# A minibinder against nascent polypeptide-associated complex protein

Our target is a nascent polypeptide-associated complex protein from the TACK group of archaea: MKKISSRELRRMIKKMGIESMEQLDIEYVEFHYKDGRITRIVNPNVSKIVVAGNTTYQIVGEEEDIEKEEVKEFPEEDIKLVMEQANVDREIAIKALELTNGDIAEAILALKEGGLSGK

We start from this 69-residue minibinder: SKPVKVKIDDDTVVDATYSVDENGNLTLKARDPDGKAVYEIVIADLPDSEKLRMAMQLAKLYMLKKANQ

Co-folded model of the target and the binder:
């Protein structure tokens, strides 16, 4: 990227009709996608920008997938217990807990009976 | 989401994606210039035909300001 002068930046801002820019003190931002995916940015840099009478939000930060981070909904000890008792790897143990809404006994039972094979 | 390219200058093009929600709000998503963080901008109150163009212009502004730091 080419560097441009501060004068050129100010010209761009003026041409765009930026009326206000306000830093918002936001704890996190979540994006709920139409396909069901959810992502989160914790401690984001968030600005509210009014341009030509229109409100926009500028958000910068590290994004994480909530559904792929659902591992945090299950304590590590619960996951390990399912792995040990059902003799499965971590990925399968997590899937079993997801399908049984965190019920360890049901997860282990389902895995031992083969009801979760291929899933 | 749909792919779009944001031209920053004659030699620099940034890959981005955009989506529109059920209320007509447009979100454009790109990587910030150092590649470590996500840049996102949400536009609500423009005519639909102008939302993408404005999102791309604001992304360009951000990328140029960041590169000058």
């Amino acid at each position: 990227m080419k560097k441009i002068s501060s004068r050129e930046l100010r010209r761009m801002i003026k041409k765009m009709g930026i009326e206000s820019m306000e830093q918002l003190d936001i704890e996190y931002v979540e994006f709920h996608y139409k396909d069901g995916r959810i992502t989160r940015i914790v401690n984001p840099n968030v600005s509210k920008i009014v341009v030509a009478g229109n409100t926009t939000y500028q958000i910068v930060g590290e994004e994480e997938d909530i559904e792929k981070e659902e591992v945090k909904e299950f304590p590590e000890e619960d996951i390990k217990l399912v792995m040990e008792q059902a003799n499965v790897d971590r990925e399968i143990a997590i899937k079993a807990l997801e399908l049984t809404n965190g019920d360890i006994a049901e997860a282990i039972l389902a895995l031992k009976e083969g009801g979760l094979s291929g899933k | 989401s749909k792919p779009v390219k944001v031209k920053i200058d004659d030699d620099t093009v940034v890959d981005a994606t955009y989506s529109v929600d059920e209320n007509g709000n447009l979100t454009l998503k790109a990587r910030d210039p150092d590649g470590k963080a996500v840049y996102e901008i949400v536009i609500a109150d423009l005519p639909d035909s102008e939302k993408l163009r404005m999102a791309m212009q604001l992304a360009k502004l951000y990328m140029l300001k960041k590169a000058n730091q």

The site has three parts. The target's exposed strand around Y57 and I59 pairs with the binder's fourth strand and leads into a loop, G61 to E63. A target helix presents L9, M12, I13 and M16 to the binder's helix. Finally, the target's N-terminal tail, M1 to I4, lies against the end of that helix and the binder's first two strands.

All the structures and binding changes here come from computation, with no measurement to confirm them. Each trial is compared with the working design, the best one up to that point. Substitutions are always in the binder.

## The paired strands and the helix beside them

We begin with V38Q. The binder's V38 makes a backbone hydrogen bond with target G61. With glutamine there, predicted affinity decreases, and the complex can no longer be modelled with confidence. Glutamine has the same backbone groups, so the cost may lie in giving up valine's preference for strands.

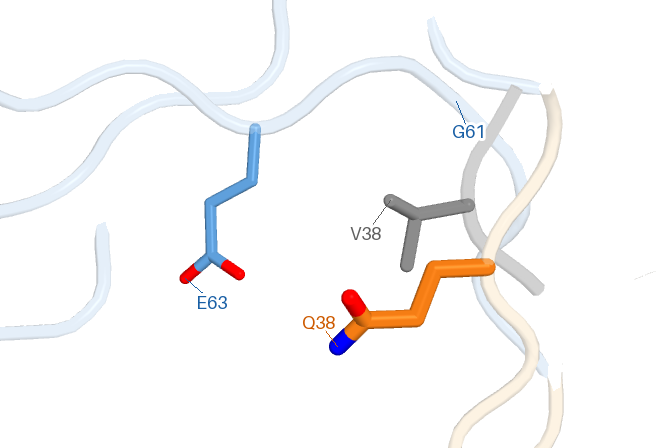
V38Q is shown with target G61 and E63, with the old side chain gray, the new one orange and target residues blue, as in every close-up. The close-ups each come from a single predicted structure, whose polar contacts are dashed; the discussion ignores those that don't recur across predictions.

The next trial is Y62I, on the binder's helix, where tyrosine rests against target Q58 and V60. The variant ranks lower, and its placement is uncertain. A short, branched side chain probably cannot cover the target strand as the ring does.

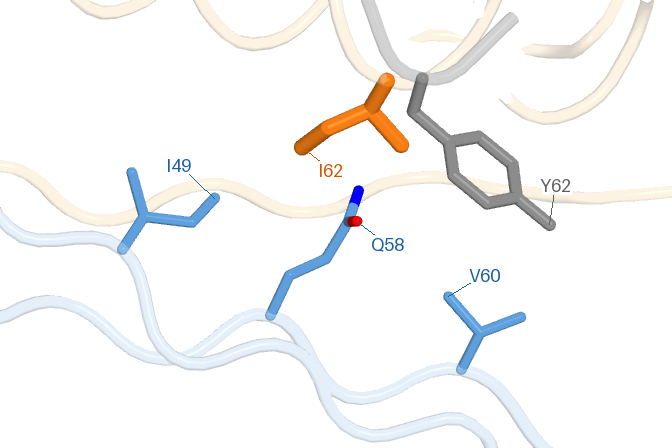
Y62I is shown with target I49, Q58 and V60.

Y62M offers those same two target residues a longer, flexible side chain. This is computed to be unfavorable, again without a dependable structure. Together, the two trials suggest that hydrophobicity is not enough here, and that tyrosine's flat shape or hydroxyl group matters.

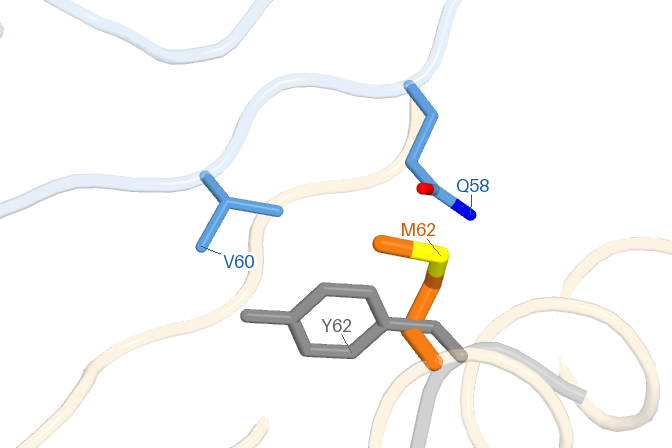
Y62M is shown with target Q58 and V60.

Now take I43V+K65I+A67S. The binder's I43 touches target T56, K65 touches L9, and A67 touches M1. Predicted binding is weaker, and the new contacts are unresolved. Valine shortens one packing group and serine makes another polar, but we cannot assign the loss to any one substitution.

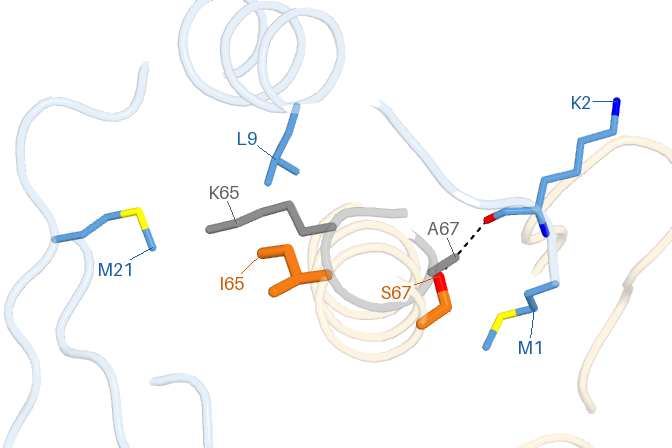
A67S and K65I are shown with target M1, K2, L9 and M21.

D45L changes the loop after the binder's fourth strand, where aspartate lies against target N54. It is predicted to be deleterious, with no clear binding arrangement. Leucine may be a poor neighbor for a polar asparagine, or the loop may need aspartate to hold its shape.

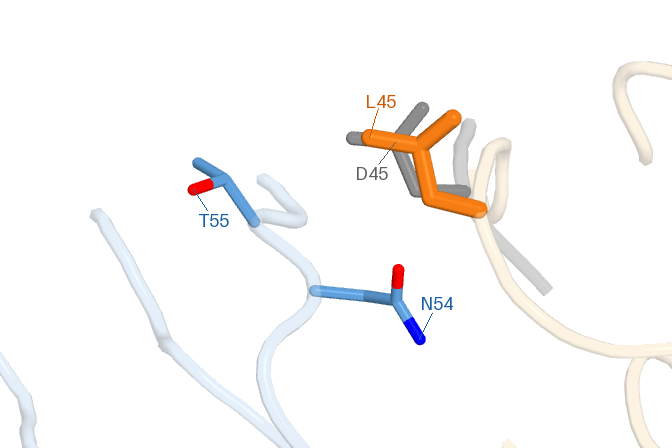
D45L is shown with target N54 and T55.

T12S+D45R+Y62N reaches across the site: the binder's T12 meets target M1, D45 meets N54, and Y62 meets Q58 and V60. The combination ranks lower and cannot be placed reliably. Losing the ring would fit the earlier trials at position 62, though the other two substitutions could also contribute.

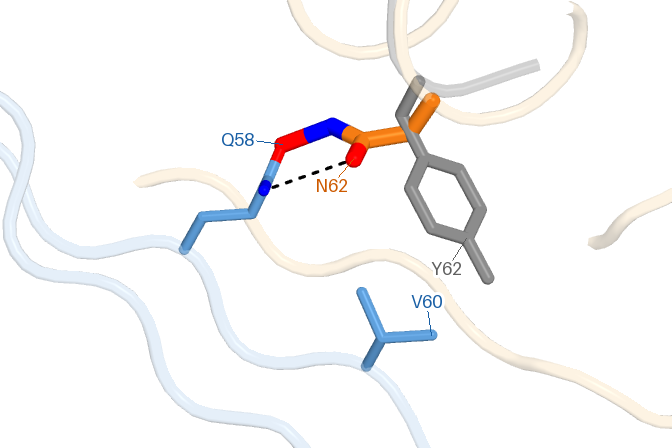
Y62N is shown with target Q58 and V60.

## The target's tail and helix

A67M enlarges the alanine that sits against target M1, near the end of the binder's helix. Predicted affinity decreases, and the model leaves the docking in doubt. Target M1 is already surrounded by binder I8, T12, P33 and M63, so there may be little room for another methionine.

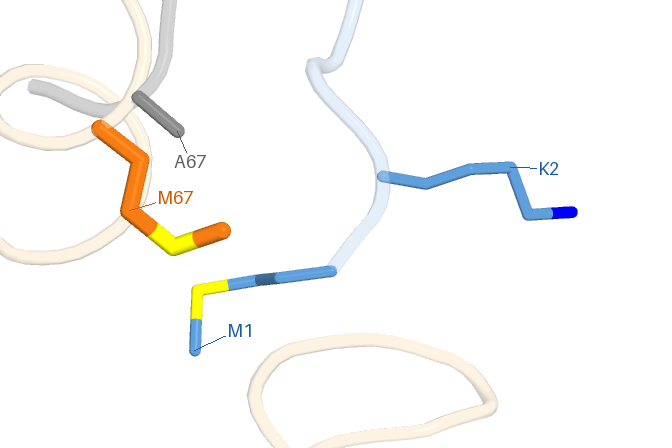
A67M is shown with target M1 and K2.

The binder's L64 bridges the target's tail and helix, touching I4 and M12. What does L64Y do? It is computed to be unfavorable, and no trustworthy complex emerges. A rigid ring with a polar tip may fit badly between these nonpolar side chains.

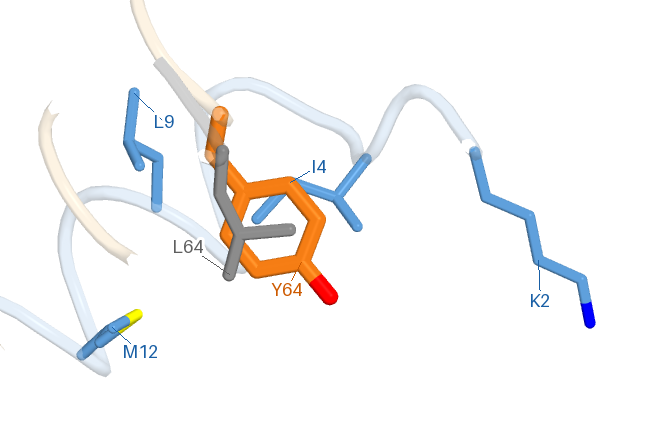
L64Y is shown with target K2, I4, L9 and M12.

L64V puts a smaller residue between target I4 and M12. Predicted binding is weaker, with the geometry unsettled. Valine has less reach and is less suited to helices. Since both the larger and the smaller replacement lose ground, leucine's size and shape seem well matched to this spot.

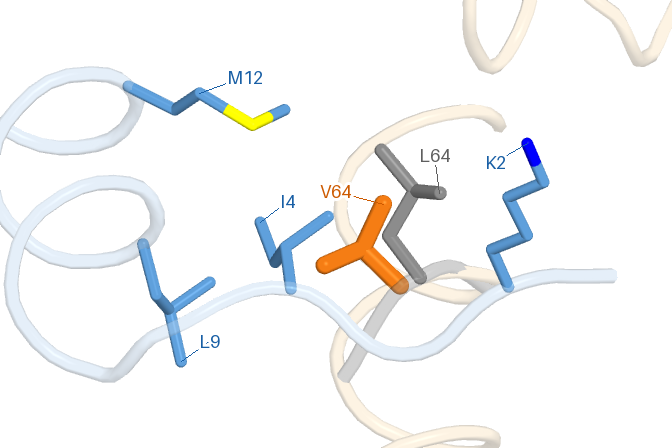
L64V is shown with target K2, I4, L9 and M12.

K65E reverses the charge of the binder lysine that lies along target L9. The variant ranks lower, and we have no reliable view of its contacts. Lysine's long hydrocarbon stem may cover the leucine in a way that glutamate's shorter one cannot.

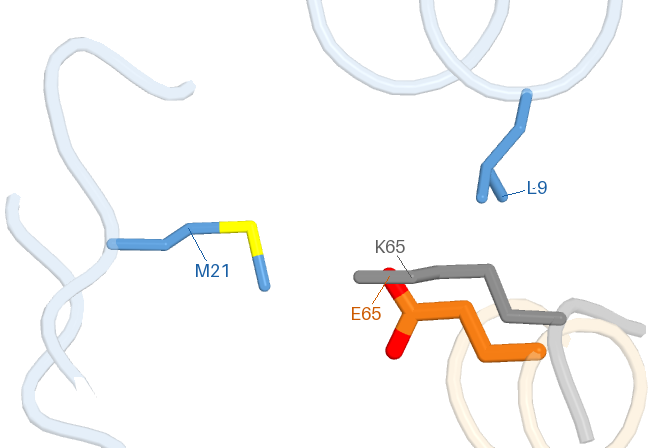
K65E is shown with target L9 and M21.

With D9L we move to the binder's first strand, where aspartate touches target K2 and hydrogen-bonds to its backbone. The substitution is predicted to be deleterious, and the binding mode becomes uncertain. A leucine side chain cannot accept that hydrogen bond, which is a plausible explanation.

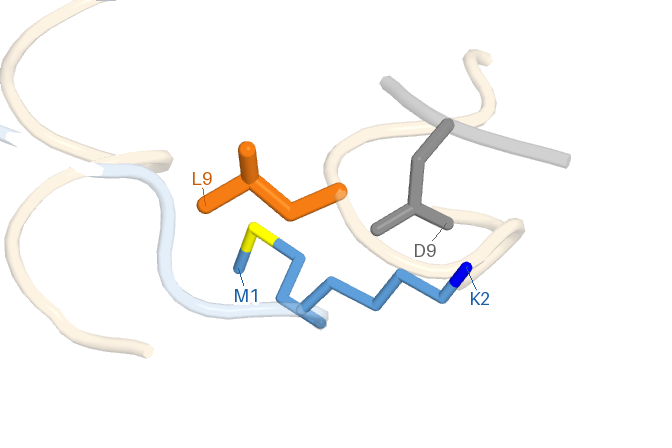
D9L is laid onto the earlier design's pose, with target M1 and K2.

K60M replaces the binder lysine that leans on target M12. Predicted affinity decreases, with no convincing placement of the binder. Methionine against methionine looks chemically reasonable, and the original contact does not explain this result.

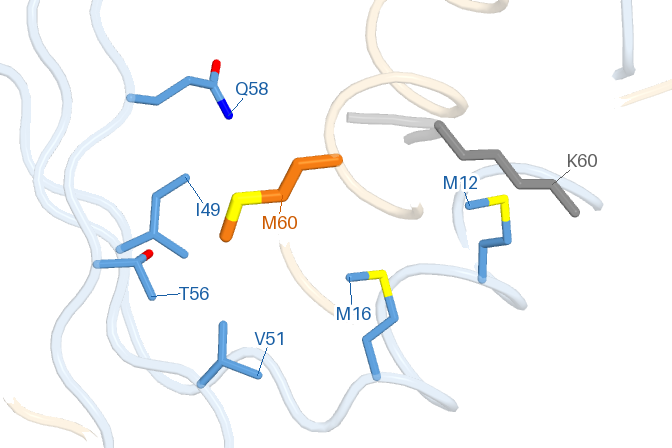
K60M is laid onto the earlier design's pose, with target M12, M16, I49, V51, T56 and Q58.

## The target's strand and acidic loop

Back on the binder's fourth strand, Y39H changes a tyrosine that covers target Q58 and V60. Predicted affinity increases, and this becomes the working design. Histidine keeps the contact with V60 but leaves Q58. Elsewhere, the backbones of binder V42 and L58 gain hydrogen bonds to target T56 and Q58, respectively, while binder L64 loses touch with target M12. The smaller ring may let the two proteins settle together differently.

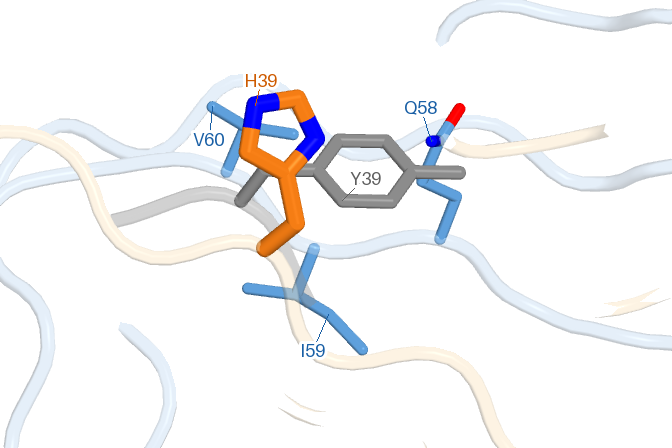
Y39H is shown with target Q58, I59 and V60.

On top of Y39H comes K29R, in the binder's third strand, where lysine forms a salt bridge with target E63. The variant ranks higher, so we carry R29 forward too. Arginine keeps the salt bridge, although the bond from binder V42 to target T56 disappears. Its broad guanidinium group may engage the carboxylate better, but the contacts alone do not show why it is preferred.

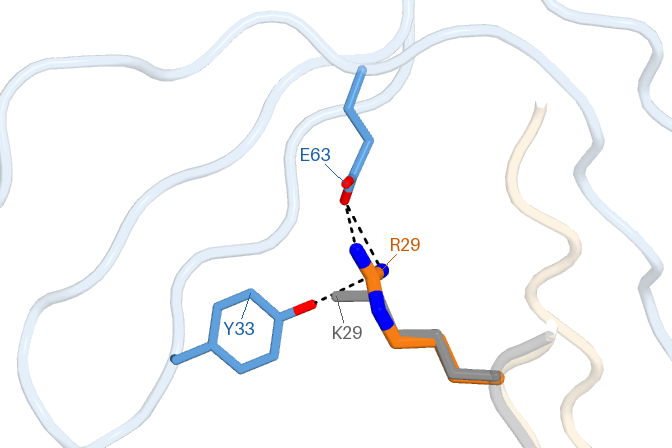
K29R is shown with target Y33 and E63.

## Across the tail, helix and strand

I8R+D9A+N68H changes residues on both sides of the target's tail. In the working design, binder I8 and D9 touch target M1, and D9 hydrogen-bonds to the backbone of K2. Binder N68 touches target K3 and bonds to the backbone of I4. Predicted binding is much weaker, and the complex is poorly defined. The set may undo both polar anchors while putting a charge beside M1, though their separate effects are unknown.

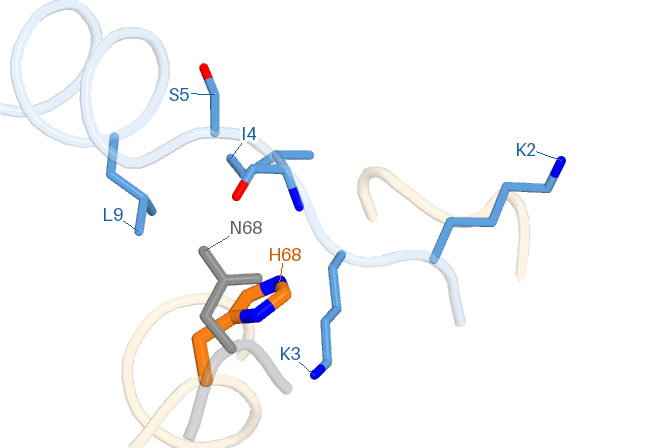
N68H is laid onto the earlier design's pose, with target K2, K3, I4, S5 and L9.

Next is V38F+D45H+L61K. Binder V38 pairs with target G61 and now touches E63, while D45 lies against N54 and bonds to it through the backbone. Binder L61 nestles among target M12, I13 and M16. This trial ranks far lower and yields no credible arrangement. A charge in that hydrophobic patch is a natural suspect, but other substitutions at 38 and 45 were each unfavorable alone.

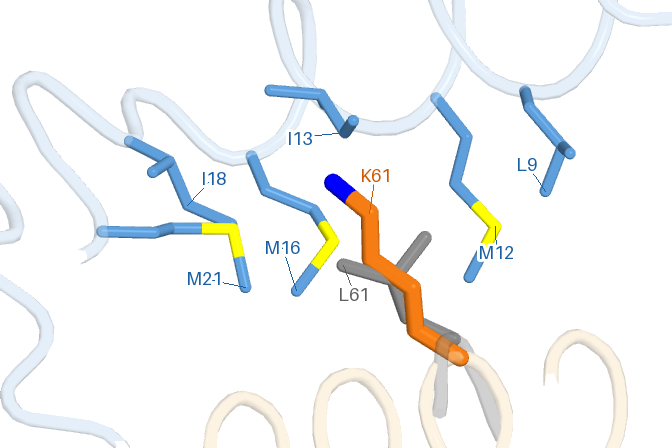
L61K is laid onto the earlier design's pose, with target L9, M12, I13, M16, I18 and M21.

In E22K+L61V+Y62H, the binder's E22 starts out in a salt bridge with target K34. L61 has the same three helix partners, and Y62 touches target Q58, V60 and N45, with a hydrogen bond to N45. The combination is computed to be strongly unfavorable, and its contacts cannot be trusted. It turns an attractive charge pair into a potentially repulsive one and shrinks two packing residues, any of which could matter.

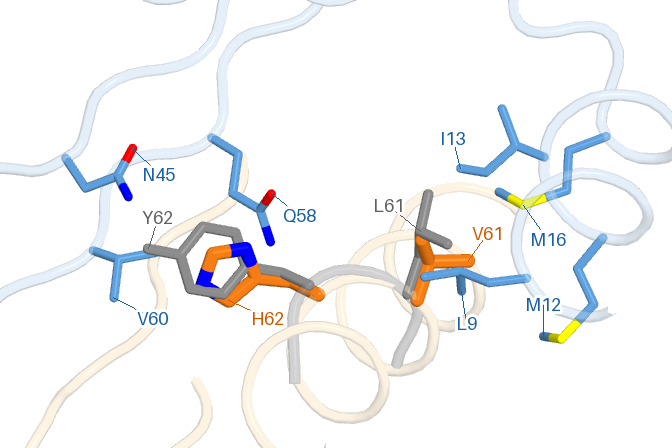
L61V and Y62H are shown with target L9, M12, I13, M16, N45, Q58 and V60.

## Along the paired strands

Consider A37L+E40Y+L58M. Binder A37 touches target G61, while E40 touches F31 and pairs with the backbone of I59. Binder L58 meets target M16 and I49, and its backbone bonds to Q58. Predicted affinity increases greatly, and all three substitutions enter the working design.

Binder L37 now takes over from V38 as the backbone partner of target G61, and it also bonds to E62 through its backbone and touches E63. Binder Y40 lies on target Q58, and M58 on T56. Binder H39 leaves target V60 and pairs with I59, while I41 leaves Q58 and pairs with Y57. The strand appears to have slid by one residue. Farther away, binder R31 gains a salt bridge with target E62, T12 bonds to the backbone of M1, and E22 gains packing against K34.

The new alignment may explain the gain, perhaps helped by removing an acid that sat near target E63 in the starting design. This trial cannot divide the credit.

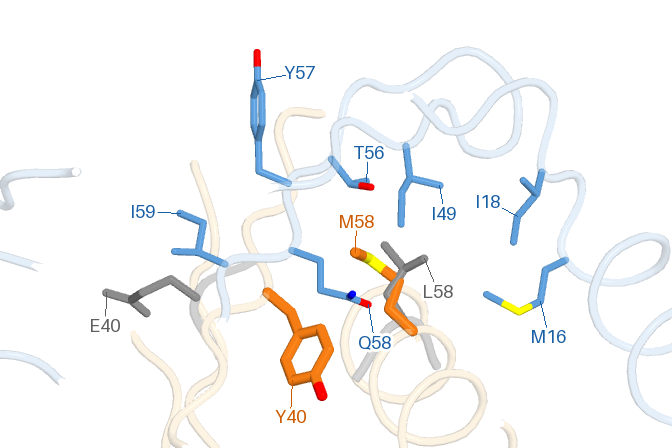
L58M and E40Y are shown with target M16, I18, I49, T56, Y57, Q58 and I59.

M58L restores leucine where the binder's methionine touches target T56. It is predicted to be neutral, so the working design keeps M58. Leucine retains T56 and reaches target M16 and I49 again, with no apparent benefit from the extra contacts. The preceding gain therefore probably comes from A37L, E40Y or both.

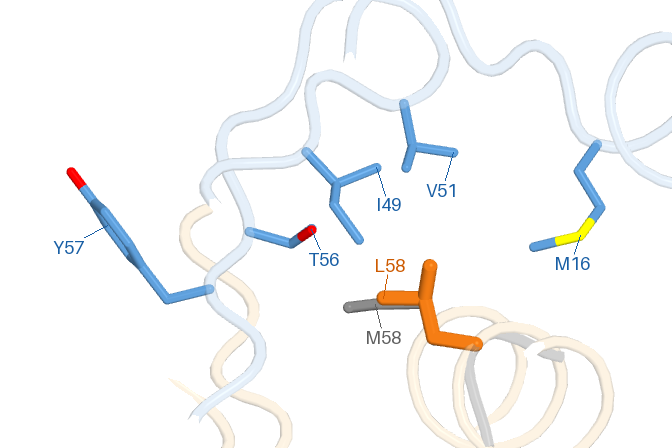
M58L is shown with target M16, I49, V51, T56 and Y57.

## What this target wants

The best design overall carries K29R+A37L+Y39H+E40Y+L58M. It ranks far higher than the start, and its interface is predicted with confidence.

Its sequence is: SKPVKVKIDDDTVVDATYSVDENGNLTLRARDPDGKLVHYIVIADLPDSEKLRMAMQMAKLYMLKKANQ

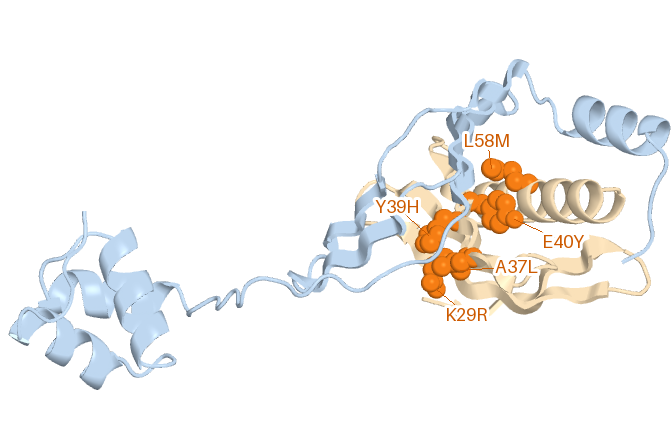
The whole final complex is shown with the target pale blue, the binder pale orange and the side chains that differ from the start as orange spheres.

The predictions favor a binder strand that extends the target's sheet, with L37, H39, I41 and I43 pairing with target G61, I59, Y57 and T55. Leucine at 37 and tyrosine at 40 are favored as a pair. Histidine at 39 is preferred to tyrosine, though that comparison predates the strand's shift. Around the sheet, the models favor complementary charges: binder R29 and R31 facing target E63 and E62, and binder E22 facing target K34.

On the binder's helix, the predictions favor tyrosine at 62 over target Q58 and V60, leucine at 64 against I4, and lysines at 60 and 65 along M12 and L9. Leucine at 61 fills the target's hydrophobic patch, although it was changed only in combinations. Position 58 takes leucine or methionine. For the target's tail, they favor a small residue at binder 67 beside M1 and hydrogen-bonding side chains at 9 and, less certainly, 68.

The predictions argue against removing the tyrosine at 62, resizing L64, enlarging A67, or putting glutamine at 38 or glutamate at 65. They also discourage adding hydrophobicity indiscriminately, since D9L, D45L and K60M each lower predicted affinity.